Client: A histidine sits beside a cluster of helical arginines on my target, an archaeal DUF4258 domain-containing protein.

The target sequence is: MLIDKIKEQILLNNYIITFHAHRRMDERGISTEDLVNLILDGSIIEDYPDSRPCPSALIAGRAGWRYCHAVVALCENHLRIITVYWPEDGEWKDNMTRRMN

My starting nanobody is: EVQLVESGGGVVQPGRSLRLSCAASGFTISDYAMHWVRQAPGKGLEWIGNILSEGFKFYNPSLKSLVTISRDDSTNTLYLQMNSLRAEDTAIYYCARDKSDGFGLLGGYDSWGKGTLVTVSS

Backbone model:
Amino acid sequence: MLIDKIKEQILLNNYIITFHAHRRMDERGISTEDLVNLILDGSIIEDYPDSRPCPSALIAGRAGWRYCHAVVALCENHLRIITVYWPEDGEWKDNMTRRMN
Amino acid sequence: EVQLVESGGGVVQPGRSLRLSCAASGFTISDYAMHWVRQAPGKGLEWIGNILSEGFKFYNPSLKSLVTISRDDSTNTLYLQMNSLRAEDTAIYYCARDKSDGFGLLGGYDSWGKGTLVTVSS
Repeated sequence: MLIDKIKEQILLNNYIITFHAHRRMDERGISTEDLVNLILDGSIIEDYPDSRPCPSALIAGRAGWRYCHAVVALCENHLRIITVYWPEDGEWKDNMTRRMN
Repeated sequence: EVQLVESGGGVVQPGRSLRLSCAASGFTISDYAMHWVRQAPGKGLEWIGNILSEGFKFYNPSLKSLVTISRDDSTNTLYLQMNSLRAEDTAIYYCARDKSDGFGLLGGYDSWGKGTLVTVSS
């Protein structure tokens, strides 16, 4: 999955924030502007090509001064925002590398 | 009270298929990420895959061609379809509820079933 294709869908406003993702953003104080900025700044740090129904990826990028994670699925006709969260140091090294179990 | 009850395990021959069920009570299964995890004799836990509240599914890459996870919201039941079973698939199979978004593997589970044993043997 290519990050440039994901960014293109964002710039075209061709994305859907699911109801669940919206609730998580509200709970975590993450605005739609934060989401857009983290993706446009971001890079793919984990790839899930076998997710169903669409391939998906974990993106890390900046939302202001803080790193943020979004899981997105690149579906045939749109991008879908599955969840958005602030990475925790207990699970992520430097907000980018999943810590070893 | 939150409960998860796995069923459908048993002794099967290599090459056969088996479908496991996980009946959930005390919560609505589609509100959570739900996982299948297994533990072979003398081994640690191995994550099989999940299904998120939105219906997206993620699989362990080493198992992706052998398993399918599904959910029936009307019966509040999670399923694991396993195909082309091998002796190495012998394990206790658990379903688990994730309070997180499904990306804190094994560390985010807040409810587990007691498991169902699958033995793949000639």

How do they meet?

Consultant: That histidine is His20, numbering sequentially along each chain rather than by an antibody scheme. The binder's CDR3 reaches it and the target's Arg24 and Arg28, while CDR2 lies against the target's loop around Arg52 and the adjoining strands. All structures and outcomes here are computed, with no experimental check.

Client: Would replacing the starting binder with the Ser53Arg, Phe58Lys variant improve our hit?

Consultant: No, it is a predicted setback. The binder's Ser53 only grazes target His20, but its Phe58 rests against target Tyr48 and Ser51. The variant has no reliable placement. Trading a ring for a charge may spoil that packing, though either swap could be responsible.

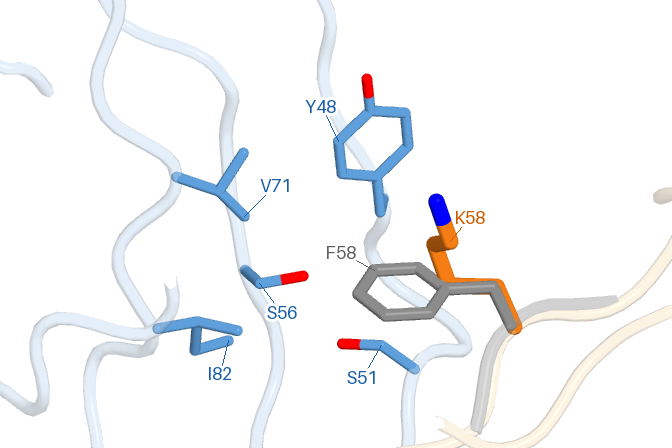
Phe58Lys overlaid on the earlier pose near target Tyr48 and Ser51, with the old side chain gray, the new one orange and target residues blue. These views use one predicted model apiece and draw its polar contacts as dashes; the discussion ignores those that don't recur across predictions.

Client: How should Phe56Leu with Phe103Tyr rank against the start?

Consultant: Below it in predicted binding. Binder Phe56 nestles among target Arg52, Pro53, Cys54, Ala73, Arg80 and Ile82, while binder Phe103 lies against target Tyr48, Val71 and Thr83. With no trustworthy pose, I cannot separate the smaller leucine's effect from the added hydroxyl's.

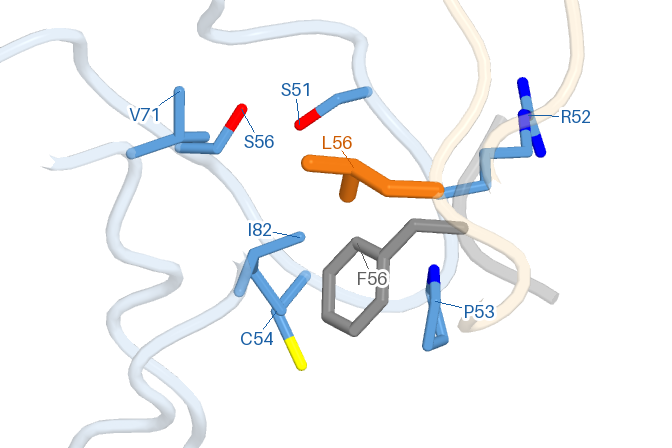
Phe56Leu beside target Arg52, Pro53, Cys54 and Ile82.

Client: How do Asp101Pro and Phe103Ile alter recognition?

Consultant: Predicted recognition worsens. Binder Asp101 forms salt bridges with target Arg24 and Arg28 and hydrogen bonds with target His20 and Thr83. Proline's side chain can do neither, a plausible cause, but the pose is uncertain and the pair tells us little about isoleucine alone.

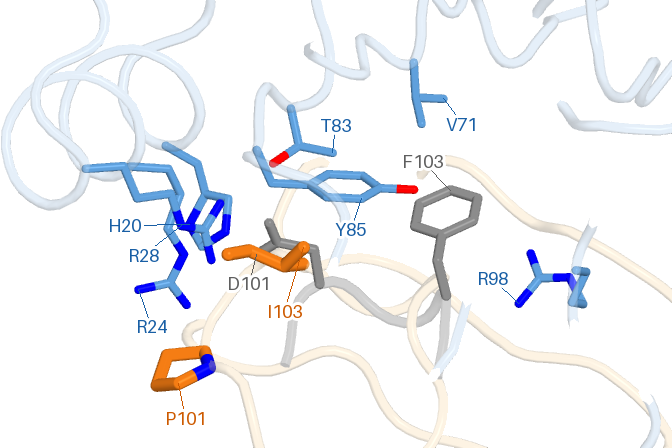
Asp101Pro and Phe103Ile overlaid on the earlier pose near target Arg24, Arg28, Val71 and Thr83.

Client: Would Lys57His with Asp101Trp give us a better hit?

Consultant: No, a setback is expected. Binder Lys57 leans on target Arg52, and their backbones share a hydrogen bond. The new contacts are unresolved. Tryptophan puts neutral bulk where an acid meets arginines, which may hurt, although histidine could contribute.

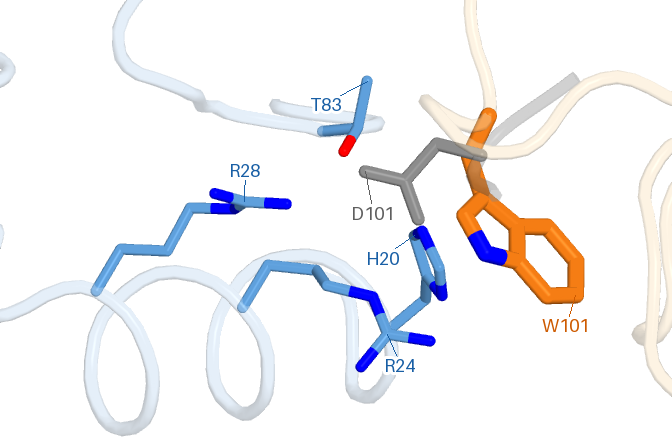
Asp101Trp among target His20, Arg24, Arg28 and Thr83.

Client: Where does Lys57Ala with Phe58Trp rank?

Consultant: Above the start in predicted binding, so it becomes the best design so far. Binder Ala57 keeps the backbone bond to target Arg52. Binder Trp58 retains the packing against target Tyr48 and Ser51, reaches Ile82 and hydrogen-bonds to Ser56. Its larger ring and NH group seem suited to this partly polar patch, though neither swap is isolated.

Elsewhere, binder Asp31 gains a salt bridge to target Arg23, binder Ser53 settles against target His20, and binder Leu106 gains a backbone hydrogen bond to target Glu91.

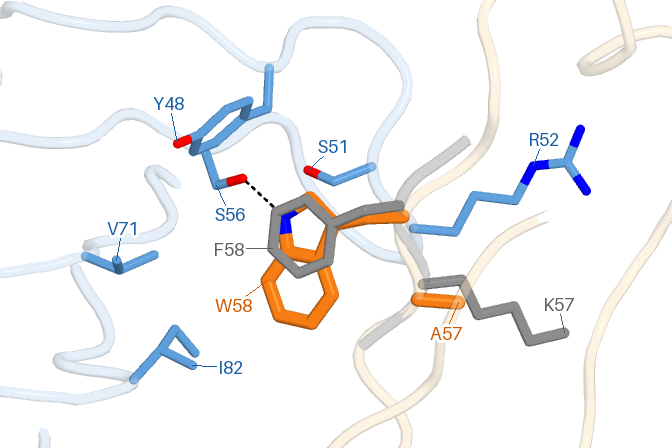
Phe58Trp and Lys57Ala with target Tyr48, Arg52, Ser56 and Ile82.

Client: Building on that design, how does Phe56Ile affect recognition?

Consultant: It worsens sharply in the prediction, and no dependable pose emerges. Isoleucine is hydrophobic too, but its short, branched shape probably cannot span the target surface from Pro53 to Ala73 and Ile82 as the flat ring does.

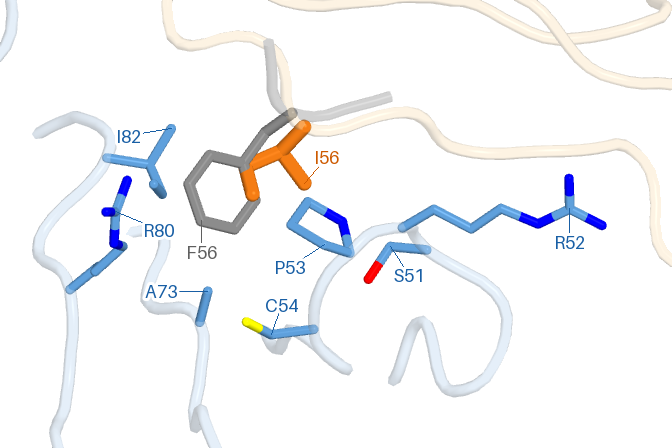
Phe56Ile among target Pro53, Cys54, Ala73 and Ile82.

Client: Would moving to the Tyr59Trp, Asp101Gly variant improve our hit?

Consultant: No, it is a large predicted setback. Binder Tyr59 rests on target Arg52, where tryptophan would add bulk, and glycine removes the acid facing target Arg24 and Arg28. The variant cannot be placed reliably, and both swaps may matter.

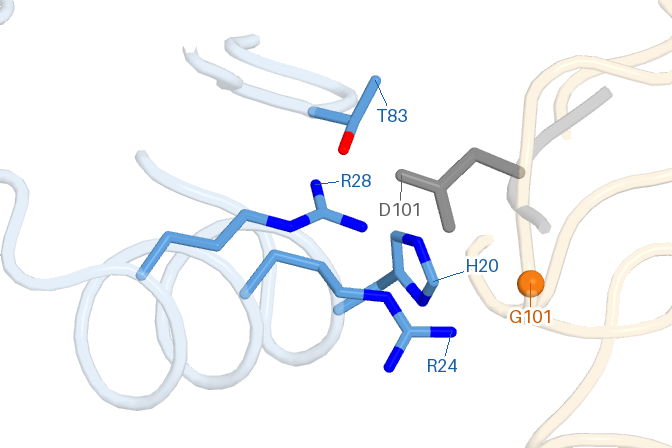
Asp101Gly overlaid on the earlier pose near target His20, Arg24, Arg28 and Thr83.

Client: How does Gly108Arg rank against the best design so far?

Consultant: About level in predicted binding, so Gly108 stays. The glycine has no steady target contact, and arginine merely brushes target Glu91, while binder Leu106 loses its backbone bond to that glutamate. A nearby opposite charge apparently does not guarantee a useful salt bridge.

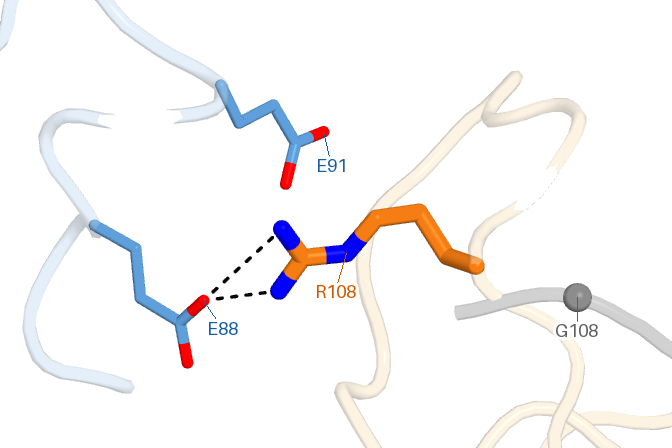
Gly108Arg near target Glu88 and Glu91.

Client: What does Asp101His do to recognition?

Consultant: Modelled recognition becomes far worse, with no settled pose. This swap isolates the binder's aspartate. Histidine can form hydrogen bonds, but it is larger and lacks the negative charge, so it probably matches target Arg24 and Arg28 poorly.

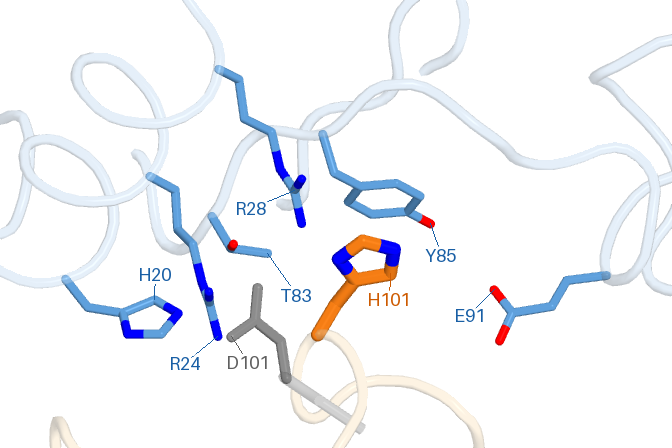
Asp101His beside target His20, Arg24, Arg28 and Tyr85.

Client: Would Leu52Tyr with Phe56Asp be an improvement?

Consultant: No, the prediction is a major setback. Binder Leu52 only skims target His20 and Ile82, and neither new side chain can be located with confidence. Tyrosine might crowd the interface, while aspartate would bring a charge against target Pro53, Ala73 and Ile82, where shedding water is likely costly.

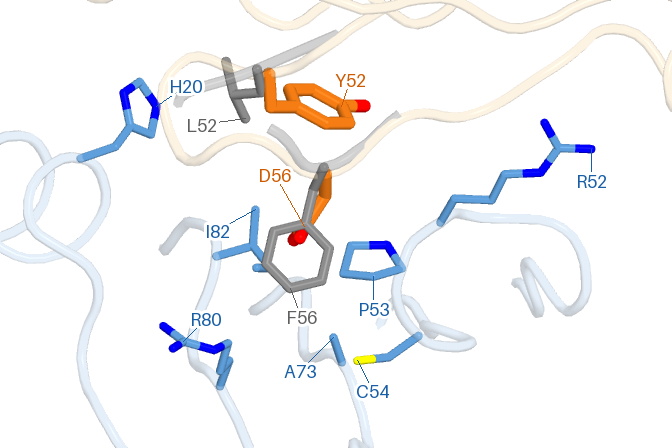
Phe56Asp and Leu52Tyr overlaid on the earlier pose near target His20, Pro53 and Ile82.

Client: Where should Ala57Asp be ranked?

Consultant: Far below the best design so far in predicted binding. Binder Ala57 holds target Arg52 backbone to backbone, which aspartate could in principle do too. The variant lacks a reliable pose, so the contacts leave this unexplained. Aspartate may disfavor the backbone shape that the bond needs.

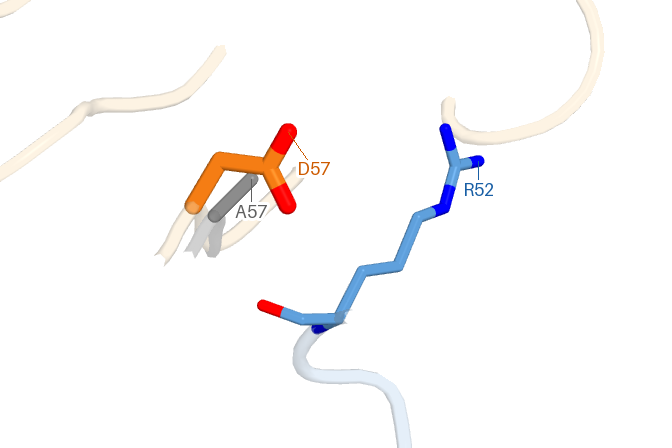
Ala57Asp next to target Arg52.

Client: How does Asp101Ala change recognition?

Consultant: It is predicted to worsen greatly, and the binder's placement becomes uncertain. Alanine is small, so crowding is an unlikely cause. I infer that the carboxylate itself matters, linking target His20, Arg24, Arg28 and Thr83.

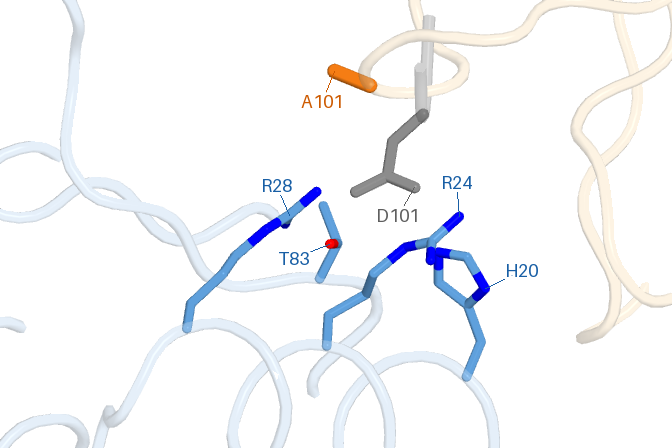
Asp101Ala overlaid on the earlier pose among target His20, Arg24, Arg28 and Thr83.

Client: Would adopting Leu105Tyr improve our hit?

Consultant: No, it is a computed setback. Binder Leu105 lightly touches target Arg28, Tyr85, Trp86, Glu88 and Glu91, and the variant has no convincing pose. Such light contacts do not explain the loss, though there may be too little room for a rigid ring.

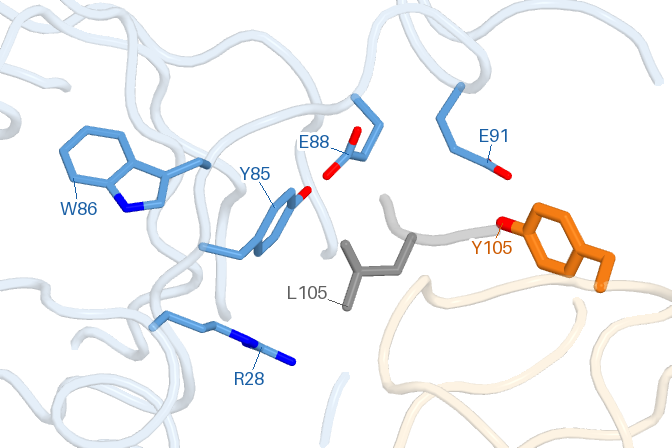
Leu105Tyr overlaid on the earlier pose near target Arg28, Tyr85, Trp86 and Glu91.

Client: How should Ser53Gly be ranked?

Consultant: Above the best design so far in predicted binding, and it is carried forward. Serine presses against target His20, whereas glycine hardly reaches it, and binder Leu106 loses its backbone bond to target Glu91. The contacts do not explain the gain; perhaps glycine lets CDR2 turn with less strain.

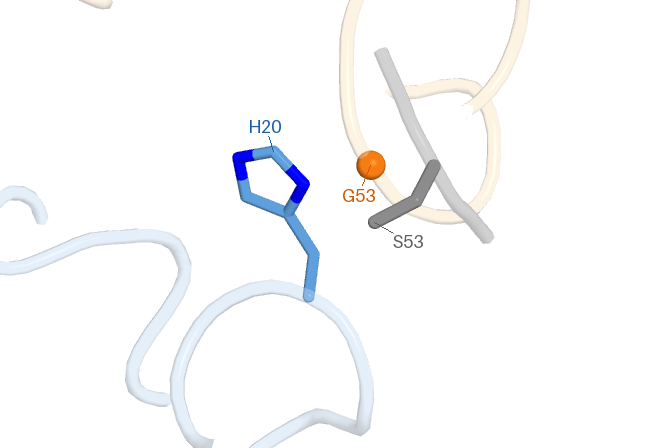
Ser53Gly beside target His20.

Client: How does adding Phe103Ile alter recognition?

Consultant: Predicted recognition improves greatly, making this the best design so far. Binder Phe103 lies against target Val71 in the preceding design; isoleucine rests on target Tyr48 instead and keeps the backbone hydrogen bond to target Arg98. Binder Lys99 gains a salt bridge with target Glu27 and meets target Arg24 despite their like charges, while binder Glu54 comes off target Thr18.

The smaller side chain may let CDR3 seat better. That also points toward proline as the problem in the earlier pairing, although the surrounding sequence differs.

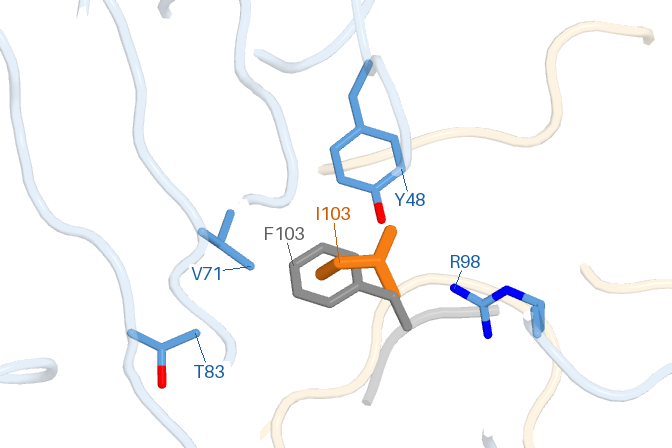
Phe103Ile with target Tyr48, Val71, Thr83 and Arg98.

Client: Would Phe56Leu alone improve on that design?

Consultant: No, it is a large setback in the prediction. Leucine keeps target Arg52, Pro53 and Ile82 but loses Cys54, Ala73 and Arg80. Binder Glu54 also loses its bond to the backbone of target His20, and binder Lys99 leaves target Arg24. New packing elsewhere, including binder Leu52 on target Ile82, does not compensate. The ring's reach seems important.

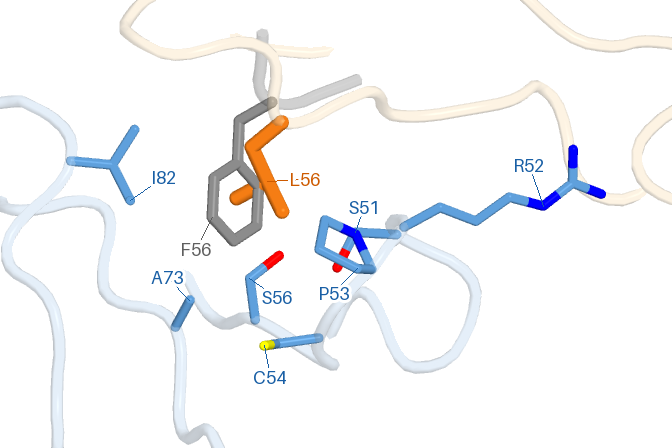
Phe56Leu among target Arg52, Pro53, Cys54, Ala73 and Ile82.

Client: Where does Trp58Gln rank?

Consultant: Far below the best design so far in expected binding. Glutamine preserves the hydrogen bond to target Ser56 but gives up the packing against Tyr48, Ser51, Val71 and Ile82. Binder Tyr59 also leaves target Arg52, and binder Lys64 loses its salt bridge to target Asp50. Even with new packing from binder Trp47 and Leu52, the hydrogen bond appears insufficient without a ring.

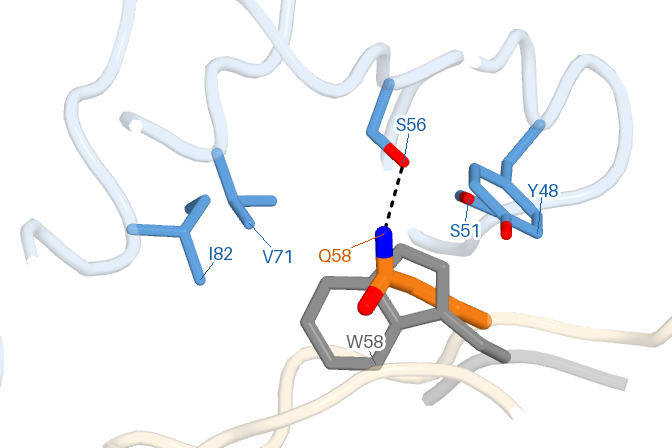
Trp58Gln with target Tyr48, Ser56, Val71 and Ile82.

Client: How do Ala57Ile and Trp58Phe affect recognition?

Consultant: Predicted recognition is essentially unchanged, so neither is kept. Binder Ile57 maintains the backbone bond to target Arg52. Binder Phe58 lacks tryptophan's hydrogen bond but covers target Tyr48, Ser51, Ser56 and Val71. Binder Phe56 loses some packing, while binder Leu52 gains target Ile82 and Thr83, and binder Glu54 bonds to the backbone of target Phe19. These shifts may offset each other.

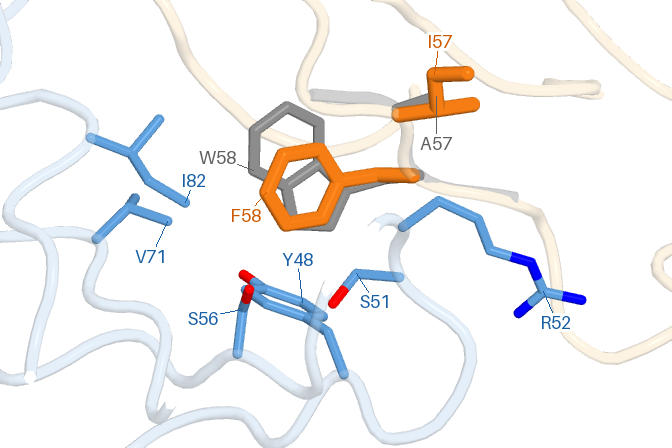
Trp58Phe and Ala57Ile with target Tyr48, Arg52, Ser56 and Val71.

Client: Which design is best overall?

Consultant: The one carrying Ser53Gly, Lys57Ala, Phe58Trp and Phe103Ile. It ranks far above the start in predicted binding, with a confidently modelled interface.

Its sequence is: EVQLVESGGGVVQPGRSLRLSCAASGFTISDYAMHWVRQAPGKGLEWIGNILGEGFAWYNPSLKSLVTISRDDSTNTLYLQMNSLRAEDTAIYYCARDKSDGIGLLGGYDSWGKGTLVTVSS

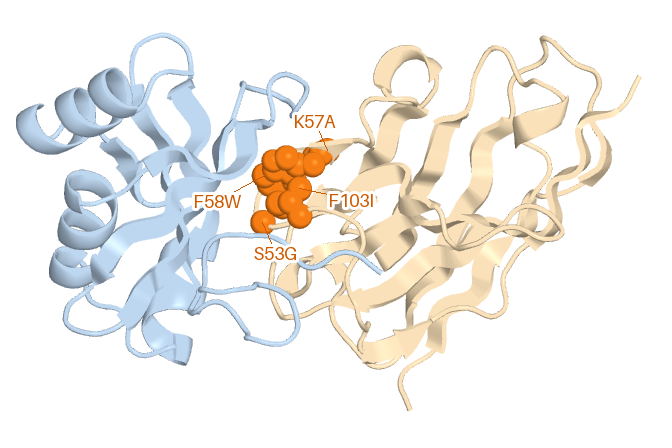
The whole final complex, with the target pale blue, the binder pale orange and the side chains that differ from the start as orange spheres.

Client: What does this target want from a binder?

Consultant: The predictions favor an interface carried by binder positions 56, 58 and 101. That means phenylalanine at 56 for the target surface around Pro53, Ala73 and Ile82; an aromatic ring at 58 against target Tyr48 and Val71; and aspartate at 101 for target His20, Arg24, Arg28 and Thr83.

They also favor the binder's Ile103 over phenylalanine, Gly53 over serine, and a residue such as alanine at 57 that preserves the backbone bond to target Arg52. Binder Asp31, Lys64 and Lys99 add modelled salt bridges to target Arg23, Asp50 and Glu27, respectively, though no variant tests them.

On the binder, the predictions argue against removing the acid at 101, replacing the ring at 56 or 58, or introducing aspartate at 57 or tyrosine at 105.